The site on this stress-response A/B barrel domain-containing protein posed a mixed chemical problem. A polar, largely acidic loop lay beside a patch of aliphatic and aromatic side chains on a helix and nearby strands, so an antibody Fv had to accommodate charges, backbone groups and hydrophobic surface together. All structures and binding effects described here came from computation, and none was measured.

Target sequence: MSIKHVVLVEWKDNADEATINDFFNSVSDFVGKIDGVQEVEWGINFTDRAGNFSHAGIVTMDNKETLEKYGPHPLHQAALSIASPILQNIMVVDFVPN

Starting Fv: VH: EVKLQQSGAELVKPGASVKLSCTASGFPRPVYLRHWVKQRPGQGLEWIGRINRDNGETKYDPKFQGKATITVDMYSNIAYLRLTSLTSEDTAVYYCGRFSIAIRDSLWGAGTTVTVSS VL: DIELTQSPSSVPVTLGESVSISCRSSTSVQGFFGYSLLYWFLQRPGQSPQLLIYYASLRASGVSDRFSGSGSGTDFTLRISRVEAGDFGVYYCLQTRNGLLTFGSGTKLEIK

In silico complex, binder last:
Amino acid sequence: MSIKHVVLVEWKDNADEATINDFFNSVSDFVGKIDGVQEVEWGINFTDRAGNFSHAGIVTMDNKETLEKYGPHPLHQAALSIASPILQNIMVVDFVPN
Amino acid sequence: EVKLQQSGAELVKPGASVKLSCTASGFPRPVYLRHWVKQRPGQGLEWIGRINRDNGETKYDPKFQGKATITVDMYSNIAYLRLTSLTSEDTAVYYCGRFSIAIRDSLWGAGTTVTVSS
Amino acid sequence: DIELTQSPSSVPVTLGESVSISCRSSTSVQGFFGYSLLYWFLQRPGQSPQLLIYYASLRASGVSDRFSGSGSGTDFTLRISRVEAGDFGVYYCLQTRNGLLTFGSGTKLEIK
């Protein structure tokens, strides 16, 4: 029923901590502002098994329809505009937990 | 091979200027920030500043304002450090560095020795 | 302006023993997610510096688990277990919290 939207992020080497923090603050605000977004967790990848992906996040959503609306949502697009100048690569996995 | 290749040693007179170069090669990703660090003989490390290749933006330690100018060639992986009005205090090894986000990883050049002598 | 004070300035150590090195910041270097923007480098004689620890406590890739960092905010410690010949040199802390990088004064680890 619920959806786990898992994101791995690699930043450009010109990324500064303040801009990364602004991005995370923006994404954390989705709870209560984007219908169907239930939880947002973000953290630093503290191991080296994922190469240059230094940050990971999980957005928990109530269903697949929420995921479809999430992509074009104005708040999501605003958060992406903060990240895009410093974003090197992103990897996304969406799954329904058993 | 991933490396930062620095230009050769410089022997210069007081009052002159010098321009040091640092070429990034072999990197799987663009190198957007290039840092410069000074080390006088027997002394510690001093950060001079850095340049962002994407937008040309520089930041300097206040001690180096007016002494150092960092530039980059827009179409190359070459960053430069220009030092002006050289004195004996400028005799040092100058390192070029690439530091990833939050300095999770770093790579340094071998350094360029500048000797200011009459 | 953030100042980093390292102590001691030098420490003689016998191979195989353990040592701790201190770095103190004039103001907090805590960044996002509560991590401290504090780093440790080793410069061996005649070599360029090498990153050991980032975010105060996380080891850089390929760095031995004999190196461990601890502390938060303003007070930080680097511990080196079972010192080997390759560990001798000068250790520097570095902060990036204010967008201007500051190196500490350095701690020389030398053979006793």

Binder residues are marked HC (heavy chain) or LC (light chain) and numbered sequentially along each chain rather than by an antibody scheme. Unmarked residues belong to the target.

In the starting model, the heavy chain gathered around the loop containing Lys12, Asp13 and Asn14, with salt bridges from HC Arg29 to Glu10, HC Asp54 to Lys12 and HC Arg98 to Asp13. The light chain covered Glu17, Ile20 and Asn21 on the helix, along with Trp42, Ile44 and Phe46. Each variant was built from and compared with the incumbent, the best design up to that point.

HC Leu33Ser (CDR-H1) with HC Asn52Ser (CDR-H2) greatly reduced predicted binding. The leucine had rested against Asp13 and Asn14, its backbone hydrogen-bonding to Asp13, while the asparagine had hydrogen-bonded to Asn14. The variant could not be placed reliably on the target. Two short serines may have left the loop poorly supported, though their effects were not separated.

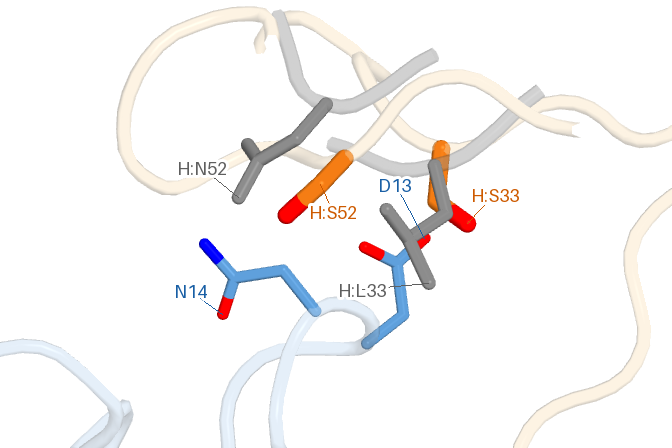
HC Leu33Ser and HC Asn52Ser overlaid on the earlier pose near Asp13 and Asn14, with old side chains gray, new ones orange and target residues blue. The close-ups each come from a single predicted structure, whose polar contacts are dashed; the text follows the consensus of the predictions, so the two can differ.

HC Tyr32Leu, in CDR-H1, left predicted binding essentially unchanged. Like tyrosine, leucine lay along Lys12, Asp13 and Asn14 and made a backbone hydrogen bond to Asp13, suggesting that nonpolar bulk could stand in for the ring. Elsewhere, the HC Leu33 hydrogen bond and HC Asp54 salt bridge disappeared, while the light chain gained some helix contact. The tyrosine was kept.

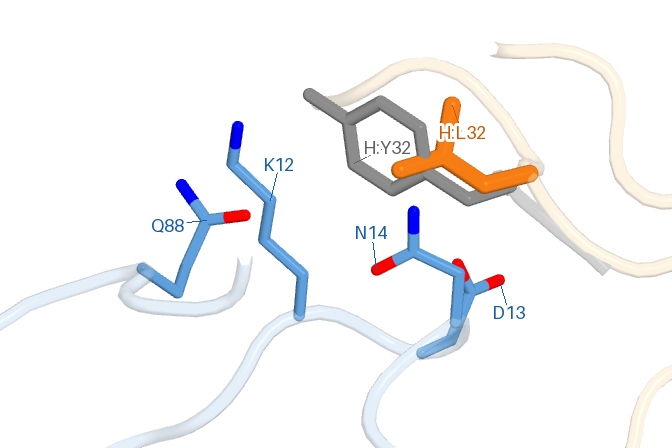
HC Tyr32Leu beside Lys12, Asp13, Asn14 and Gln88.

The predicted effect of HC Ser100Gly, in CDR-H3, was negative. The serine had only grazed Asp13, yet the glycine variant had no dependable pose. So small a contact did not explain the result, but glycine may have made the CDR too flexible.

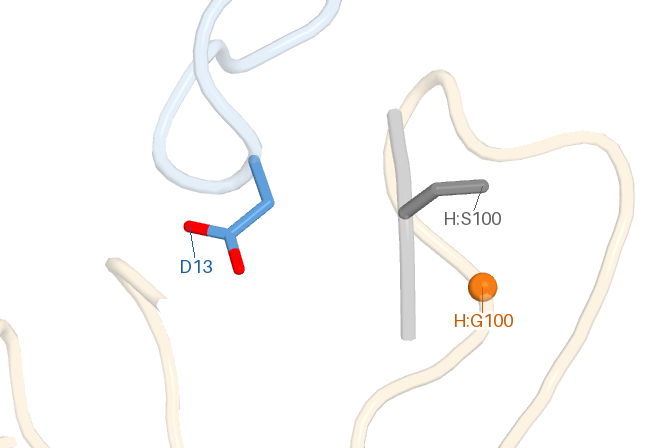
HC Ser100Gly overlaid on the earlier pose near Asp13.

A variant pairing HC Ile101Met (CDR-H3) with LC Tyr55Lys (CDR-L2) underperformed badly in silico. The isoleucine had been in marginal contact with Ala15 and Asp16, and the tyrosine had packed against Ile44. No trustworthy complex emerged. Putting a charge in place of a ring beside hydrophobic Ile44 was a plausible cost, although the methionine could also have contributed.

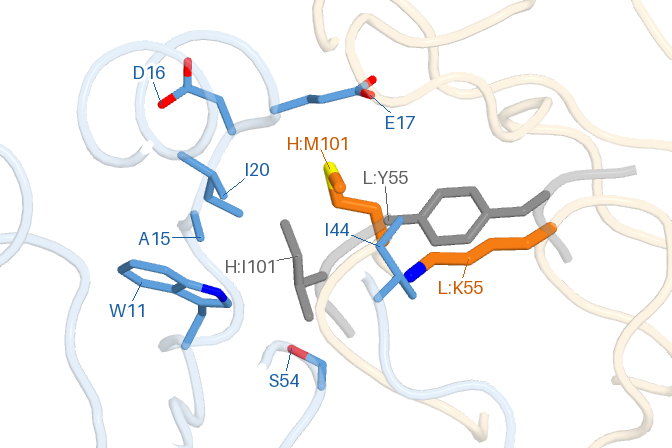
HC Ile101Met and LC Tyr55Lys with Trp11, Ala15, Asp16, Glu17, Ile20, Ile44 and Ser54.

With HC Val31Arg (CDR-H1) and HC Phe99Asn (CDR-H3), predicted binding fell sharply. Both original residues had merely brushed Asp13, and the variant's placement was uncertain. These hydrophobic side chains may have helped shape the antibody's own loops, a role that polar replacements would fill poorly.

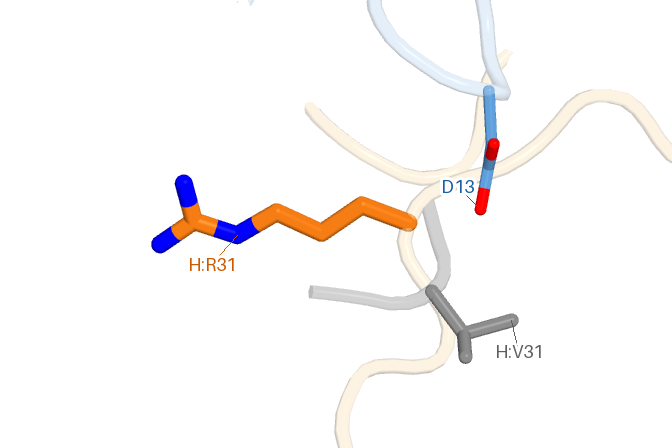
HC Val31Arg near Asp13.

HC Asn52Asp together with HC Ile103Leu (CDR-H3) improved predicted binding. The aspartate preserved the asparagine's hydrogen bond and packing with Asn14, and its charged carboxylate may have been a better acceptor for that amide. The leucine settled against Asp13, where the isoleucine had made no consistent target contact. Both replacements passed into the new incumbent.

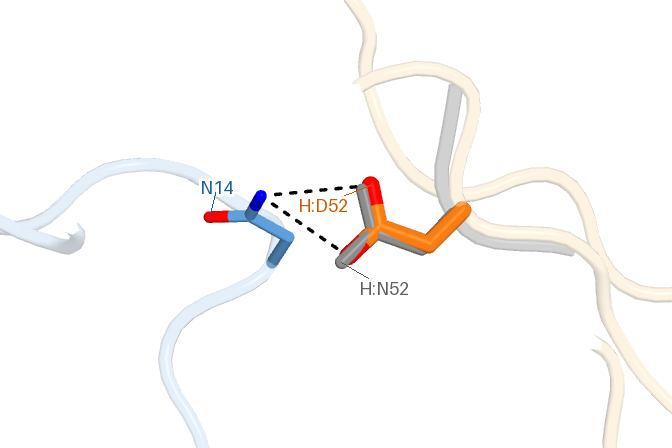
HC Asn52Asp beside Asn14.

The reversal HC Asp52Asn, made with HC Leu103 still present, underperformed in silico. The hydrogen bond and packing with Asn14 dwindled to a faint contact, and HC Arg104 stopped packing against Ser54. This comparison isolated HC position 52 and showed a predicted preference for the carboxylate in this background, so the aspartate stayed.

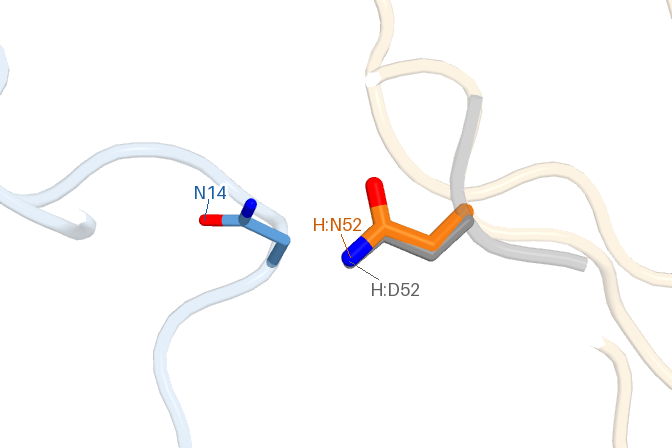
HC Asp52Asn beside Asn14.

HC Tyr32Gln had a strongly negative predicted effect. Glutamine retained packing with Asp13 but gave up Lys12, Asn14 and the backbone hydrogen bond. The damage spread: HC Leu33 lost its hydrogen bond to Asp13, HC Asp52 its packing on Asn14, and HC Asp54 a hydrogen bond to Asn14. Since leucine had been tolerated, the position appeared to need nonpolar bulk, despite facing a polar loop.

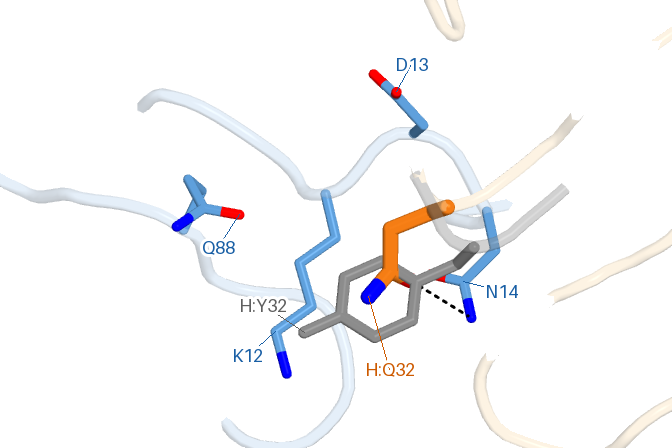
HC Tyr32Gln with Lys12, Asp13, Asn14 and Gln88.

Combining HC Leu103Ile with LC Phe33Met (CDR-L1) gave a variant that outperformed the incumbent in silico. The restored isoleucine packed on Asp13 as leucine had. The phenylalanine had leaned on Phe24, whereas methionine reached Glu17, Ile20, Asn21 and Trp42 and made a backbone hydrogen bond to Glu17. HC Arg104 also gained a hydrogen bond to the Gly51 backbone. A flexible hydrophobic chain may have fitted between helix and strand better than a rigid ring, but neither replacement was tested alone. Both were carried forward.

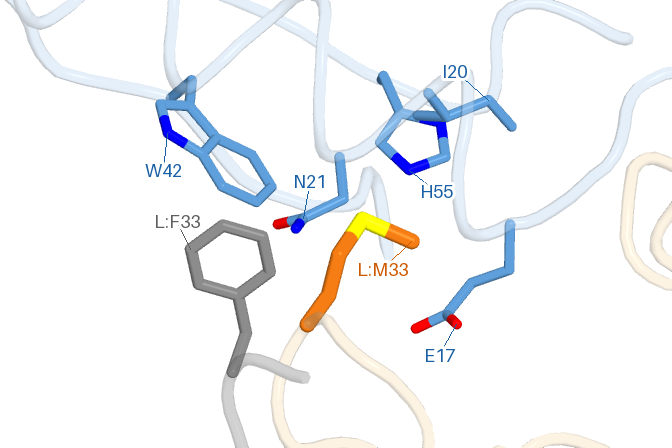
LC Phe33Met among Glu17, Ile20, Asn21, Trp42 and His55, with the old binder overlaid on the new pose.

Predicted binding was much reduced by HC Pro30Leu and HC Tyr32Asn, both in CDR-H1. The proline had lightly touched Asp13 and Gln88, while the tyrosine had spanned Lys12 to Asn14. The model found no convincing pose. The result echoed the earlier amide at HC position 32, although losing proline's backbone restraint could also have mattered.

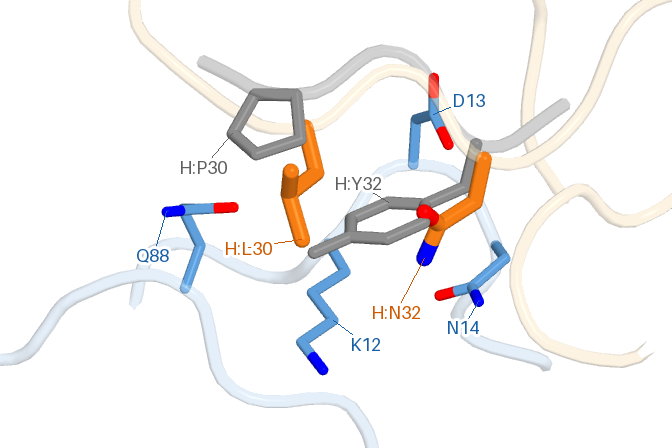
HC Tyr32Asn and HC Pro30Leu overlaid on the earlier pose near Lys12, Asp13, Asn14 and Gln88.

HC Pro30Tyr with HC Ile101Arg fell far below the incumbent in silico. Besides the lightly engaged proline, this removed an isoleucine that by then packed against Asp16 and Glu17. Arginine might seem suited to those acids, but no reliable pose resulted. Either a poor fit of the longer side chain or a reshaped CDR-H1 could have been responsible.

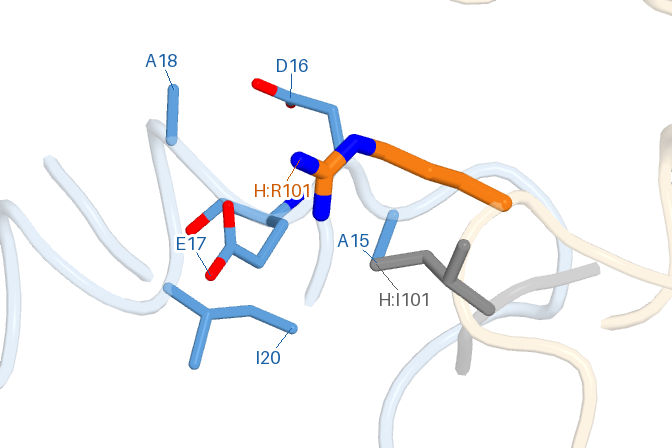
HC Ile101Arg overlaid on the earlier pose near Ala15, Asp16, Glu17, Ala18 and Ile20.

For LC Gly31Gln, in CDR-L1, the predicted effect was positive. Glycine had skimmed Glu17, and glutamine made no lasting target contact itself. However, neighbouring LC Gln30 now packed against Glu17 and hydrogen-bonded to it, and HC Ala102 met Ala15. LC Phe32 and LC Met33 gave up backbone hydrogen bonds to Glu17, and LC Phe32 left Ala18. The benefit was probably indirect, arising from a changed CDR-L1 conformation. This variant became the incumbent.

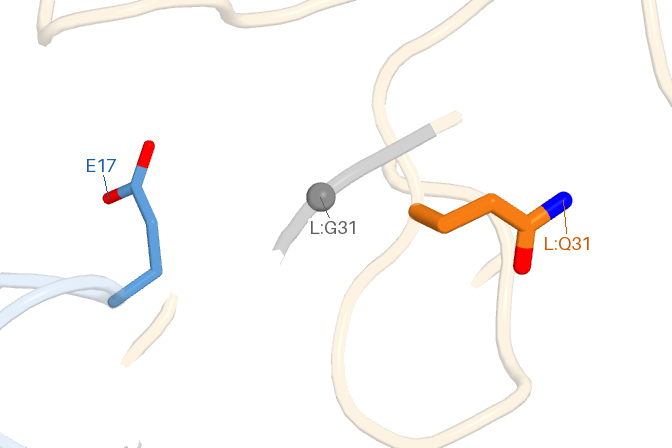
LC Gly31Gln near Glu17.

HC Asp54Ser (CDR-H2) plus LC Tyr55Arg lowered predicted binding substantially. Serine kept the hydrogen bond to Asn14 and arginine still packed on Ile44, while HC Ala102 lost Ala15. These contacts hardly accounted for so large a drop. The variant removed a negative charge near Lys12 and again put a positive one beside Ile44, and either could have been costly.

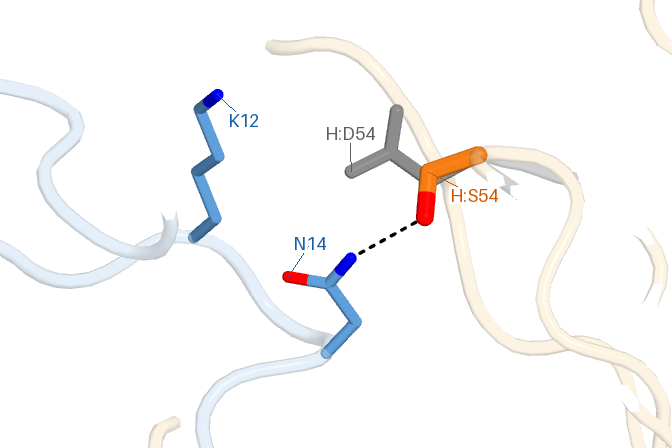
HC Asp54Ser with Lys12 and Asn14.

LC Leu37Tyr, in CDR-L1, had a large negative effect on predicted binding. Tyrosine packed against Glu17, which leucine had scarcely reached, but the surrounding contacts shifted. LC Phe32 traded Glu17 for Phe24, LC Met33 traded Ile20 for Gly43, and HC Ala102 lost Ala15. The larger ring seemed to gain its contact by displacing better-placed neighbours.

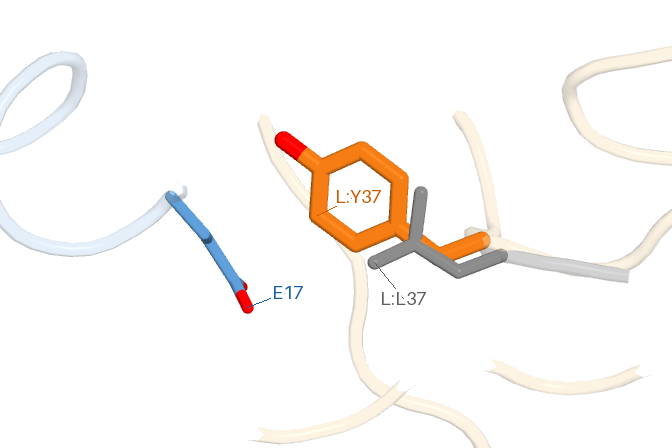
LC Leu37Tyr beside Glu17.

HC Leu33Tyr with HC Arg104Asn (CDR-H3) underperformed by a wide margin in silico. Tyrosine retained the leucine's contacts and added a hydrogen bond to the Asn14 backbone. Arginine had hydrogen-bonded to the backbones of Asn45, Thr47 and Phe53 and packed on Asn45 and Ser54, whereas the shorter asparagine held no stable contact. HC Ala102 also lost Ala15. Loss of the guanidinium was the likelier cause, though it was not isolated.

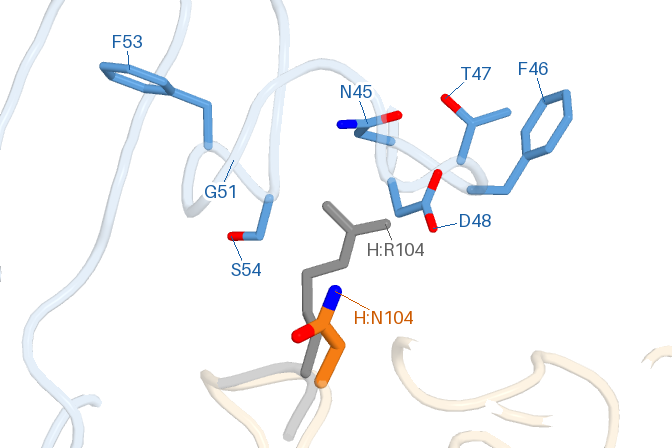
HC Arg104Asn with Asn45, Phe46, Thr47, Asp48, Gly51, Phe53 and Ser54.

The best design overall carried HC Asn52Asp, LC Gly31Gln and LC Phe33Met, with HC Ile103 back as it began. Its predicted binding was greatly improved over the start, and its interface was modelled with confidence.

Final Fv: VH: EVKLQQSGAELVKPGASVKLSCTASGFPRPVYLRHWVKQRPGQGLEWIGRIDRDNGETKYDPKFQGKATITVDMYSNIAYLRLTSLTSEDTAVYYCGRFSIAIRDSLWGAGTTVTVSS VL: DIELTQSPSSVPVTLGESVSISCRSSTSVQQFMGYSLLYWFLQRPGQSPQLLIYYASLRASGVSDRFSGSGSGTDFTLRISRVEAGDFGVYYCLQTRNGLLTFGSGTKLEIK

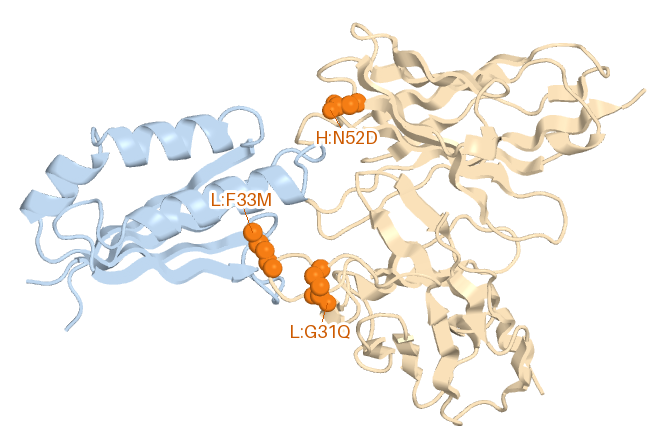
The whole final complex, with the target pale blue, the binder pale orange and side chains differing from the start as orange spheres.

At the loop from Lys12 to Asn14, the predictions favored nonpolar bulk alongside well-placed polar partners: tyrosine or leucine at HC 32, aspartate at HC 52 facing Asn14, and serine rather than glycine at HC 100. HC Leu33 and HC Asp54 also held this loop, while HC Arg29 and HC Arg98 paired with Glu10 and Asp13. The backbone around Asn45 to Phe53 appeared to call for a long hydrogen-bond donor such as HC Arg104.

On the hydrophobic patch, the favored design placed LC Phe32 and flexible LC Met33 against Ile20 and Ile44, backed by LC Tyr35 and LC Tyr55 on Ile44 and LC Leu58 on Phe46. Glutamine at LC 31 appeared to help LC Gln30 engage Glu17.

The predictions argued against an amide at HC 32 and a bulky ring at LC 37. On weaker evidence from paired replacements, they also disfavored positive charge at LC 55, shortening HC Arg104, and disturbing HC Pro30, HC Val31, HC Phe99 or HC Ile101.